Editing a minibinder against methionine--tRNA ligase

Our target is methionine--tRNA ligase, with this sequence: MNMSEPVSFKDFKKLDFRVSTVKKVEQVPGSDKLYRMQVDIGDKTIQIVTGLIEYYEPEELQDKRIIVCTNLAPAKIFGQLSEGMLLAAETPEGDLALLTTDKDIKNGAKIT

We start from this minibinder: MSVMEELKELVRYLLENPEEISKEQMWKVDDLAMELVEKGEVDLDDLVDIFPNFYPASREEVVEDYKKLLEYLEEKEKEENQ

The predicted pose of the binder on its target:
Amino acid sequence: MNMSEPVSFKDFKKLDFRVSTVKKVEQVPGSDKLYRMQVDIGDKTIQIVTGLIEYYEPEELQDKRIIVCTNLAPAKIFGQLSEGMLLAAETPEGDLALLTTDKDIKNGAKIT
Amino acid sequence: MSVMEELKELVRYLLENPEEISKEQMWKVDDLAMELVEKGEVDLDDLVDIFPNFYPASREEVVEDYKKLLEYLEEKEKEENQ
């Protein structure tokens, strides 16, 4: 369902998105669905918990450039601290692809 | 009181008082649920299915997830007693 209600530019500008790099990928113990990843967002490395196991092998994620929203309030997700959210596109058919940059650009670059 | 009973009581309370759902309460729910996983009483991937949105956008989403959690916990307790 497409909810096309407008969001103010002021609200949109509150989000801090960064070009980031996956530094470490581990399966969450006891889960066949979850990775926990260490992700370099430019000025520090944060942990992100994500359900990518059915879409990506760890070697596909290692050193991958992704886009991360870095200023979400931290969440505890199945006992794991998660400090940001990566961006992905998903189709109704269940396909998923991570967002990245078209050209090589410095890690930590701000998305405008 | 067992971890199962403690978790069920907390979830019931929050469902009855959704305005009191806070980050601290949600973390407590998560901590208790993971204690049950550690004890082998619930399956972690069942919890992943119950909470498909890691960052719920609203109190209403949290309430929906907690209703599913409570049903799940009651089912697990019933299975254990058979």

Every structure and every effect on binding here is a computed guess, presumably a reasonable one, and none is a measurement.

Introducing D45L/F54L into the binder is predicted to lower binding to the target. In the parent, our best design so far, D45 on helix 3 hydrogen-bonds to target S31 and the backbone of target D32, while loop residue F54 rests against target L34, V49, T50, I77 and F78. Leucine cannot make those hydrogen bonds, but the variant has no reliable pose, so we cannot say which edit hurts.

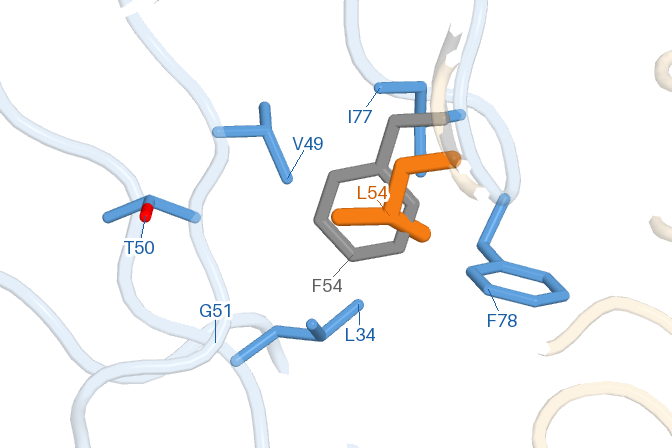
F54L is shown near target L34, I77 and F78, with the old side chain gray, the new one orange and the target's residues blue. The close-ups each come from a single predicted structure, whose polar contacts are dashed; some don't hold up in repeat predictions, and the text doesn't count them.

W27D/F54M is a predicted gain for binding. On helix 2, W27 leans on target K76, whereas D27 only grazes it. M54 keeps target T50, I77 and F78 but gives up L34 and V49. Losing contacts hardly explains a gain, though a flexible methionine might settle more comfortably here, and an acid might suit the nearby lysine. We carry both edits forward as the new parent.

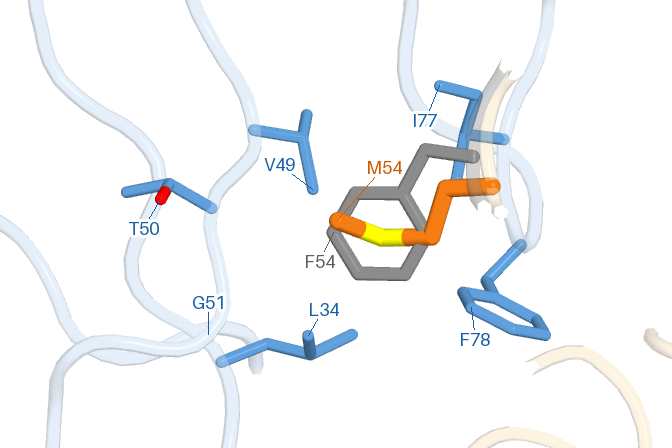
F54M is shown with target T50, I77 and F78.

Following D31Q/D49N, predicted affinity decreases relative to the parent. Binder D31 on helix 2 and D49 on helix 3 form salt bridges with target K76 and K33, respectively. Q31 has no lasting contact, and N49 only brushes its lysine. Binder Y55 also slips off target A75. The likely lesson is that at least one of these charge pairs matters, and we keep both.

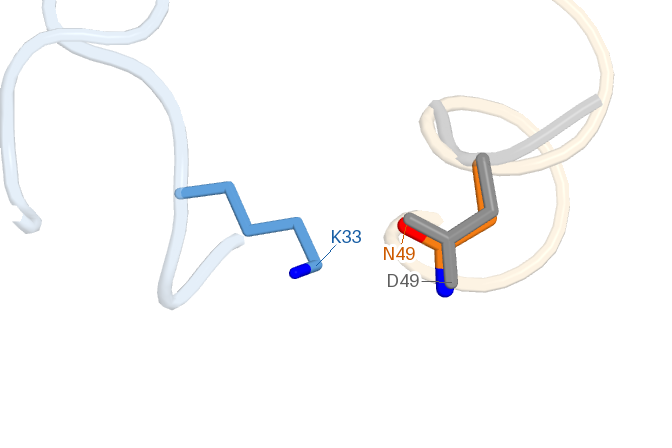
D49N is shown beside target K33.

Honestly, the D31E/D45E/L47A mutant looks like a large step backward in the prediction. The acids keep their charge, but an extra methylene could misalign the bridge to target K76 or the hydrogen bonds around target S31. Alanine, meanwhile, removes most of the helix 3 leucine that touches target F78. With no dependable pose, these remain possibilities.

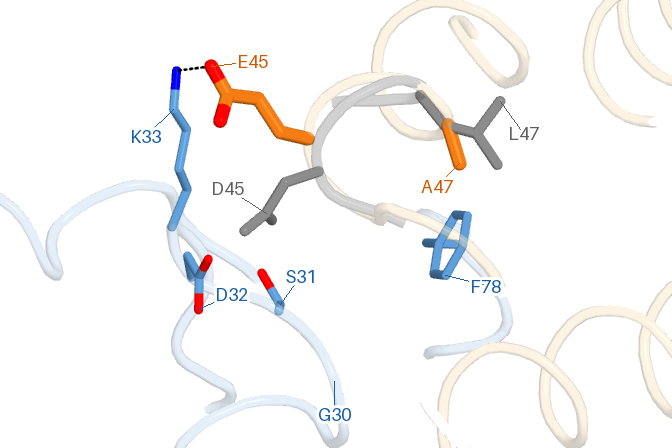
D45E and L47A are shown with target S31, D32, K33 and F78.

If the binder undergoes D45N/V48M/M54Y, its complex with the target is expected to form far less readily. The parent's V48, on helix 3, nestles against target K33, L34 and F78, and its M54 touches that same phenylalanine. Enlarging both may crowd the ring, while asparagine changes the hydrogen bonding available at position 45. The variant's placement is too uncertain to check this.

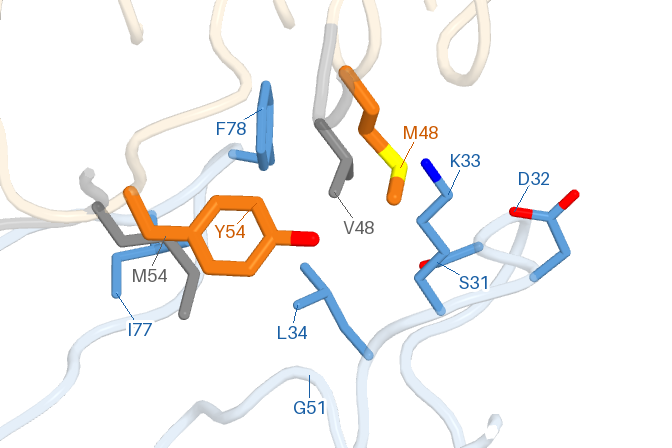
M54Y and V48M are shown with target K33, L34, I77 and F78.

Introducing D27T/V48L/F51V is predicted to lower binding sharply. Binder D27 has little contact to lose, so suspicion falls on V48 and loop residue F51, which both lie against target F78. One grows and the other shrinks, and no convincing pose emerges. Hydrophobic character alone may be insufficient here without a matching shape.

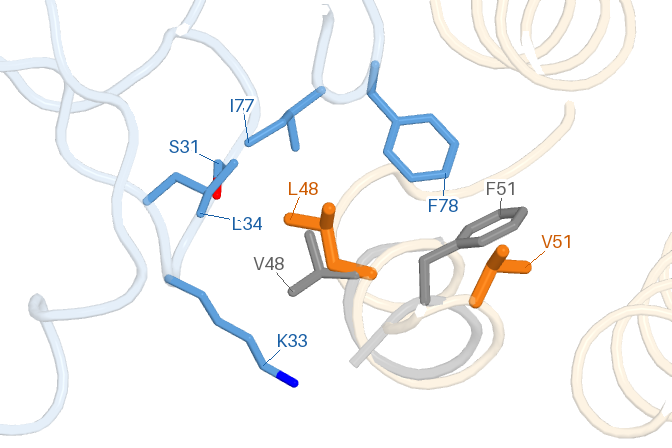
V48L and F51V are shown with target K33, L34 and F78.

D45N/L47M/F51L is a large computed loss for binding. On paper, each edit is mild. But binder L47 and F51 both help enclose target F78, and asparagine swaps one of the acceptor oxygens of D45 for a donor group. Perhaps the hydrophobic and polar contacts suffer together, although we have no trustworthy pose to inspect.

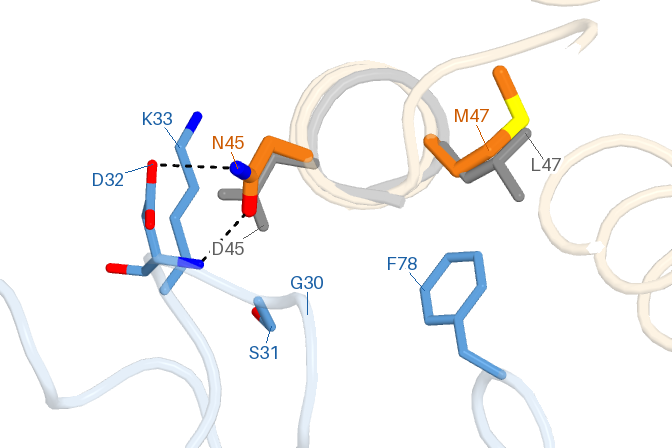
D45N and L47M are shown with target S31, D32 and F78.

With D27I/D45E/V48M, modelled affinity falls far below the parent's. Isoleucine removes a charge near target K76, and the other edits lengthen side chains that sit against target K33. The prediction cannot settle on a bound arrangement. My inference is that helix 3 has little spare room against this target loop.

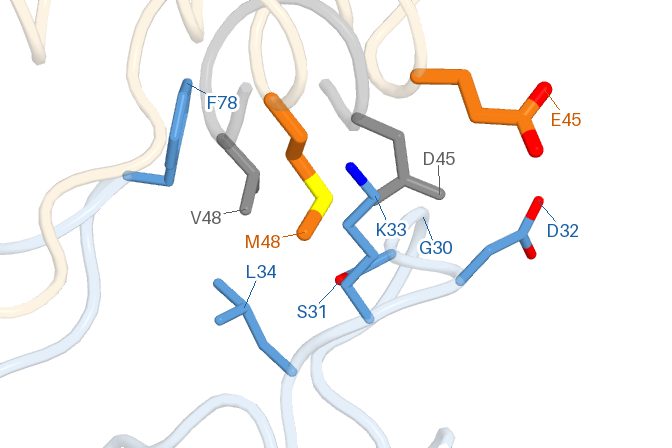
V48M and D45E are shown with target S31, D32, K33 and L34.

Honestly, the D30R/D45K/V48F mutant looks like a major setback for predicted binding. In the parent, D30 on helix 2 hydrogen-bonds to the backbone of target F78 and G79, a job arginine is poorly suited to copy. You might expect K45 to help, since binder D45 lies near the like charge of target D32. Yet both new positive charges would sit near target lysines, and F48 adds considerable bulk. Any of these could explain why no clear pose survives.

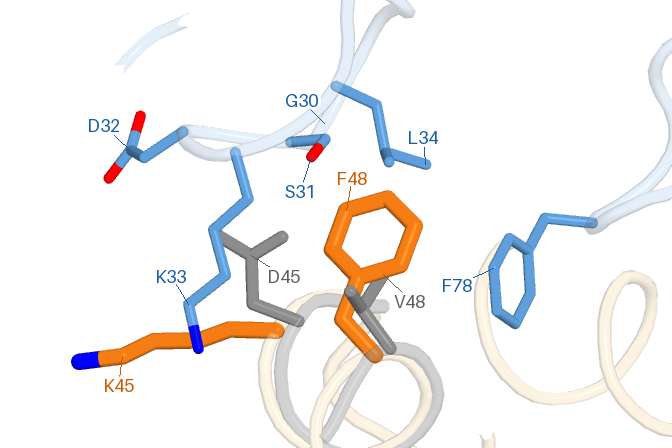
D45K and V48F are shown near target D32, K33 and F78, with the variant laid onto the parent's pose.

If the binder takes on D27Q/D45Y/Y55F, the complex is predicted to form much less readily. Binder loop residue Y55 lies against target L72, A75, I77 and M85, and hydrogen-bonds to target S82 and the G84 backbone. Phenylalanine keeps the ring but drops the hydroxyl. Still, we cannot blame that alone: position 45 also trades its small acid for a ring, position 27 loses its charge, and the new contacts are unresolved.

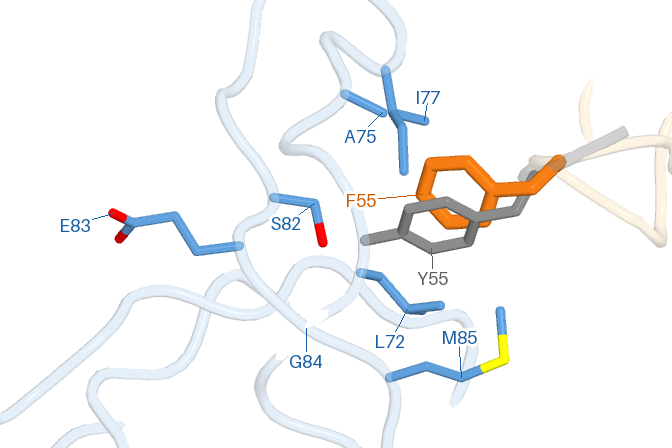
Y55F is shown with target L72, S82, G84 and M85.

Introducing D45P/L47F/V48L is expected to weaken binding greatly. All three edits fall on helix 3. Proline cannot reproduce the aspartate's hydrogen bonds and may distort the helix, while the other two put larger side chains beside target F78. This is reasoning from chemistry, since the variant cannot be placed with confidence.

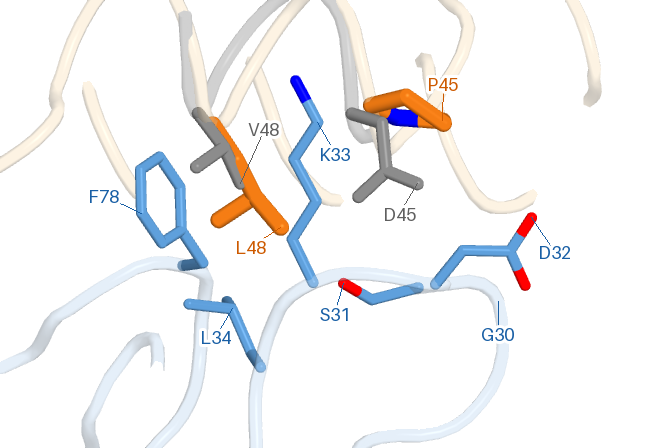
D45P and V48L are shown near target S31, K33 and F78, with the variant overlaid on the parent's pose.

V48I/M54E is a heavy loss for predicted binding. Isoleucine adds just one carbon, whereas glutamate brings a charge to where methionine meets target T50, I77 and F78. Burying an unpaired acid is usually costly, which makes it my first suspect. But there is no reliable pose, and every variant that enlarges binder V48 has fared badly.

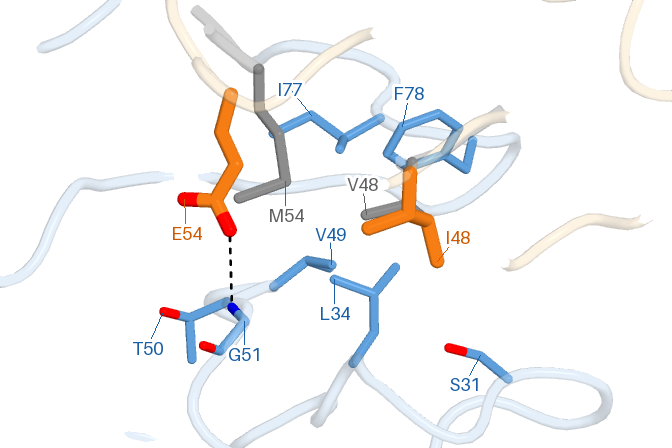
M54E and V48I are shown with target L34, T50, I77 and F78.

Following K8I/D30Y/D49E, computed affinity decreases steeply against the parent. K8 on helix 1 has no regular target contact. Tyrosine at position 30 probably forfeits the hydrogen bonds to the backbone of target F78 and G79, and E49 changes the reach of the acid paired with target K33. The bound geometry is too doubtful to separate these effects.

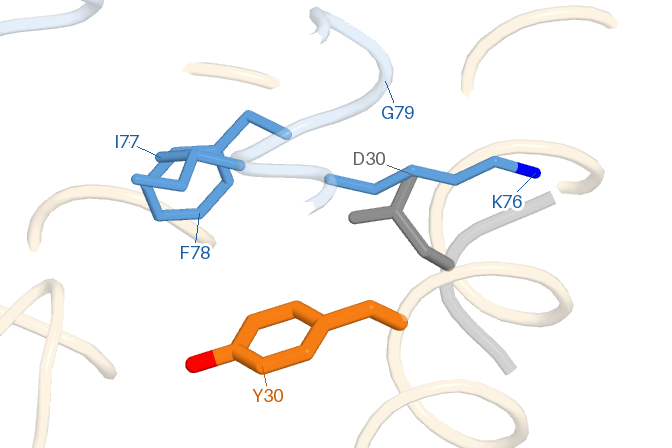
D30Y is shown with target K76, I77, F78 and G79.

Honestly, the A33M/Y55R/K76Q mutant looks like an improvement in predicted binding. On helix 2, A33 makes no steady contact, but M33 reaches target F78. R55 keeps the tyrosine's contacts with target L72, A75 and M85, loses I77 and G84, and hydrogen-bonds to the backbone of target A73 and S82. Arginine plausibly suits this spot because its stem can pack while its tip donates to carbonyls. The binder's own position 76, on helix 4, stays out of contact. We cannot divide the credit, and all three edits pass into the new parent.

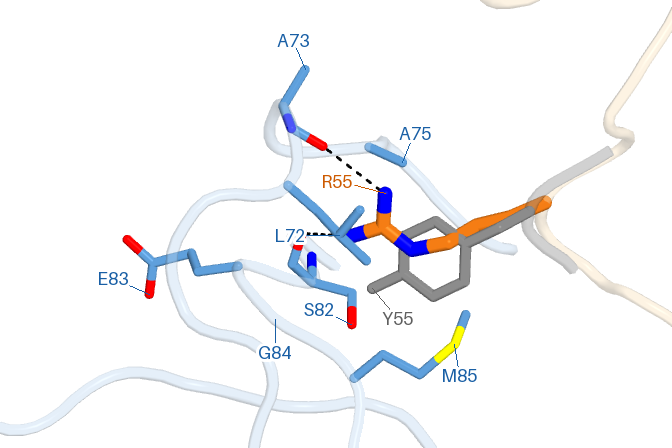
Y55R is shown with target L72, A73, A75, S82 and M85.

If this parent undergoes L44A/D49E/M54V, its complex is expected to form far less readily. L44 on helix 3 touches target G30, S31 and F78, and M54 now touches target I77 and F78. Shortening both may leave the phenylalanine poorly covered, and E49 may strain the bridge to target K33. No firm pose is available to confirm either idea.

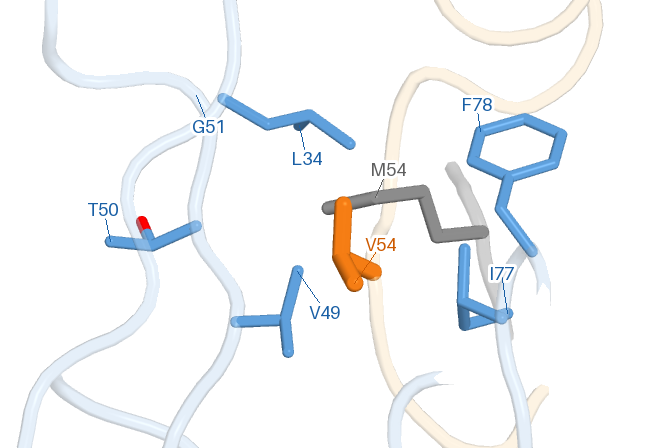
M54V is shown with target T50, I77 and F78.

Introducing K8I/R55E/K68E is predicted to lower binding. Binder positions 8 and 68, on helices 1 and 4, have no steady target contact before or after. E55 touches target A75 and I77, but loses L72, M85 and the arginine's backbone hydrogen bonds. A carboxylate cannot donate to carbonyls, so this edit is the likeliest cause, and we keep R55.

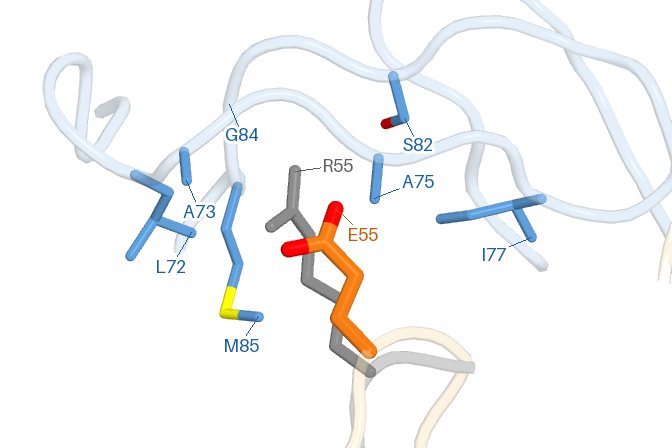
R55E is shown with target A73, A75, I77 and S82.

D30N/M34I/D45H is a large predicted loss for binding. It replaces both aspartates that hydrogen-bond to the target backbone, and puts a branched residue on helix 2 where M34 meets target F78. The new contacts cannot be read reliably, but the result fits the idea that these short acids are hard to replace.

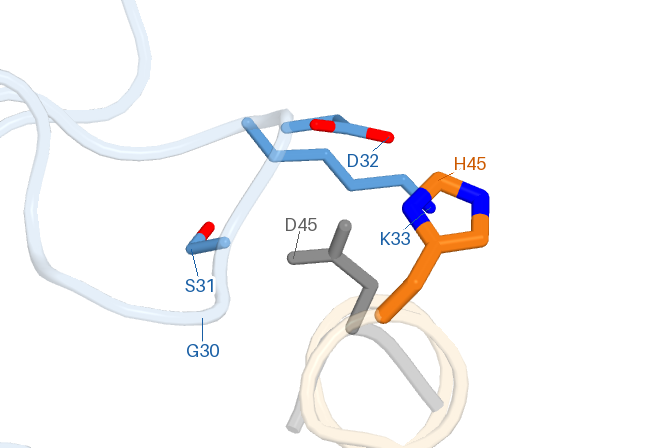
D45H is shown near target S31, D32 and K33, with the variant superimposed on the parent's pose.

Following Y13F/M26I/E80L, predicted affinity increases over the parent. These positions lie on helices 1, 2 and 4, and none holds a contact with the target before or after, so the contacts do not explain the gain. A change in the binder's own packing is one guess. All three edits are kept.

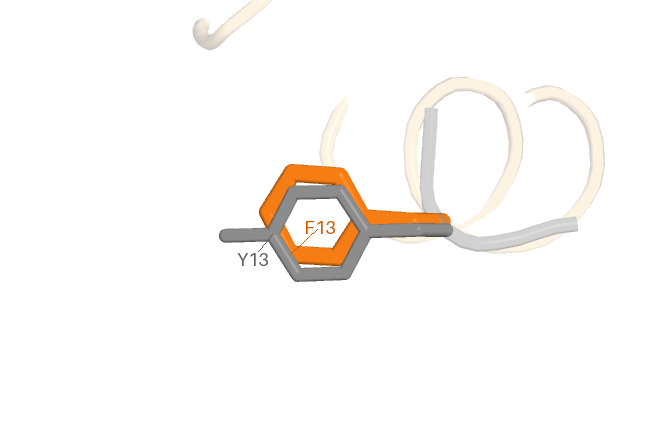
Y13F is shown, with no target residue close enough to draw.

That variant is our best design, carrying Y13F/M26I/W27D/A33M/F54M/Y55R/K76Q/E80L. It is predicted to bind far better than the starting design, through a confidently modelled interface. Here is its sequence: MSVMEELKELVRFLLENPEEISKEQIDKVDDLMMELVEKGEVDLDDLVDIFPNMRPASREEVVEDYKKLLEYLEEQEKELNQ

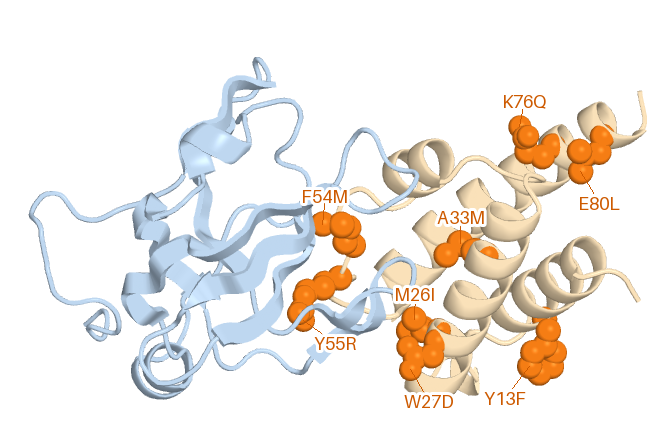
The whole final complex is shown with the target pale blue, the binder pale orange and the side chains that differ from the start as orange spheres.

So what does this target want from a binder? Bearing in mind that every edit comes in company, the predictions favor a fitted hydrophobic cradle for target F78, built from binder M33, M34, L44, L47, V48, F51 and M54. Around it they favor short acids: binder D30 and D45 for hydrogen bonds to the target backbone, and binder D31 and D49 for salt bridges to target K76 and K33. At binder position 55 they favor a side chain that both packs and donates hydrogen bonds, with arginine in the best design.

The predictions disfavor variants that replace those four aspartates, even with glutamate or an amide, and variants that enlarge binder V48, trim L44 or F51, reshape L47, or put an acid at position 54 or 55. They leave room for gains away from the interface, provided the cradle and its surrounding acids stay in place.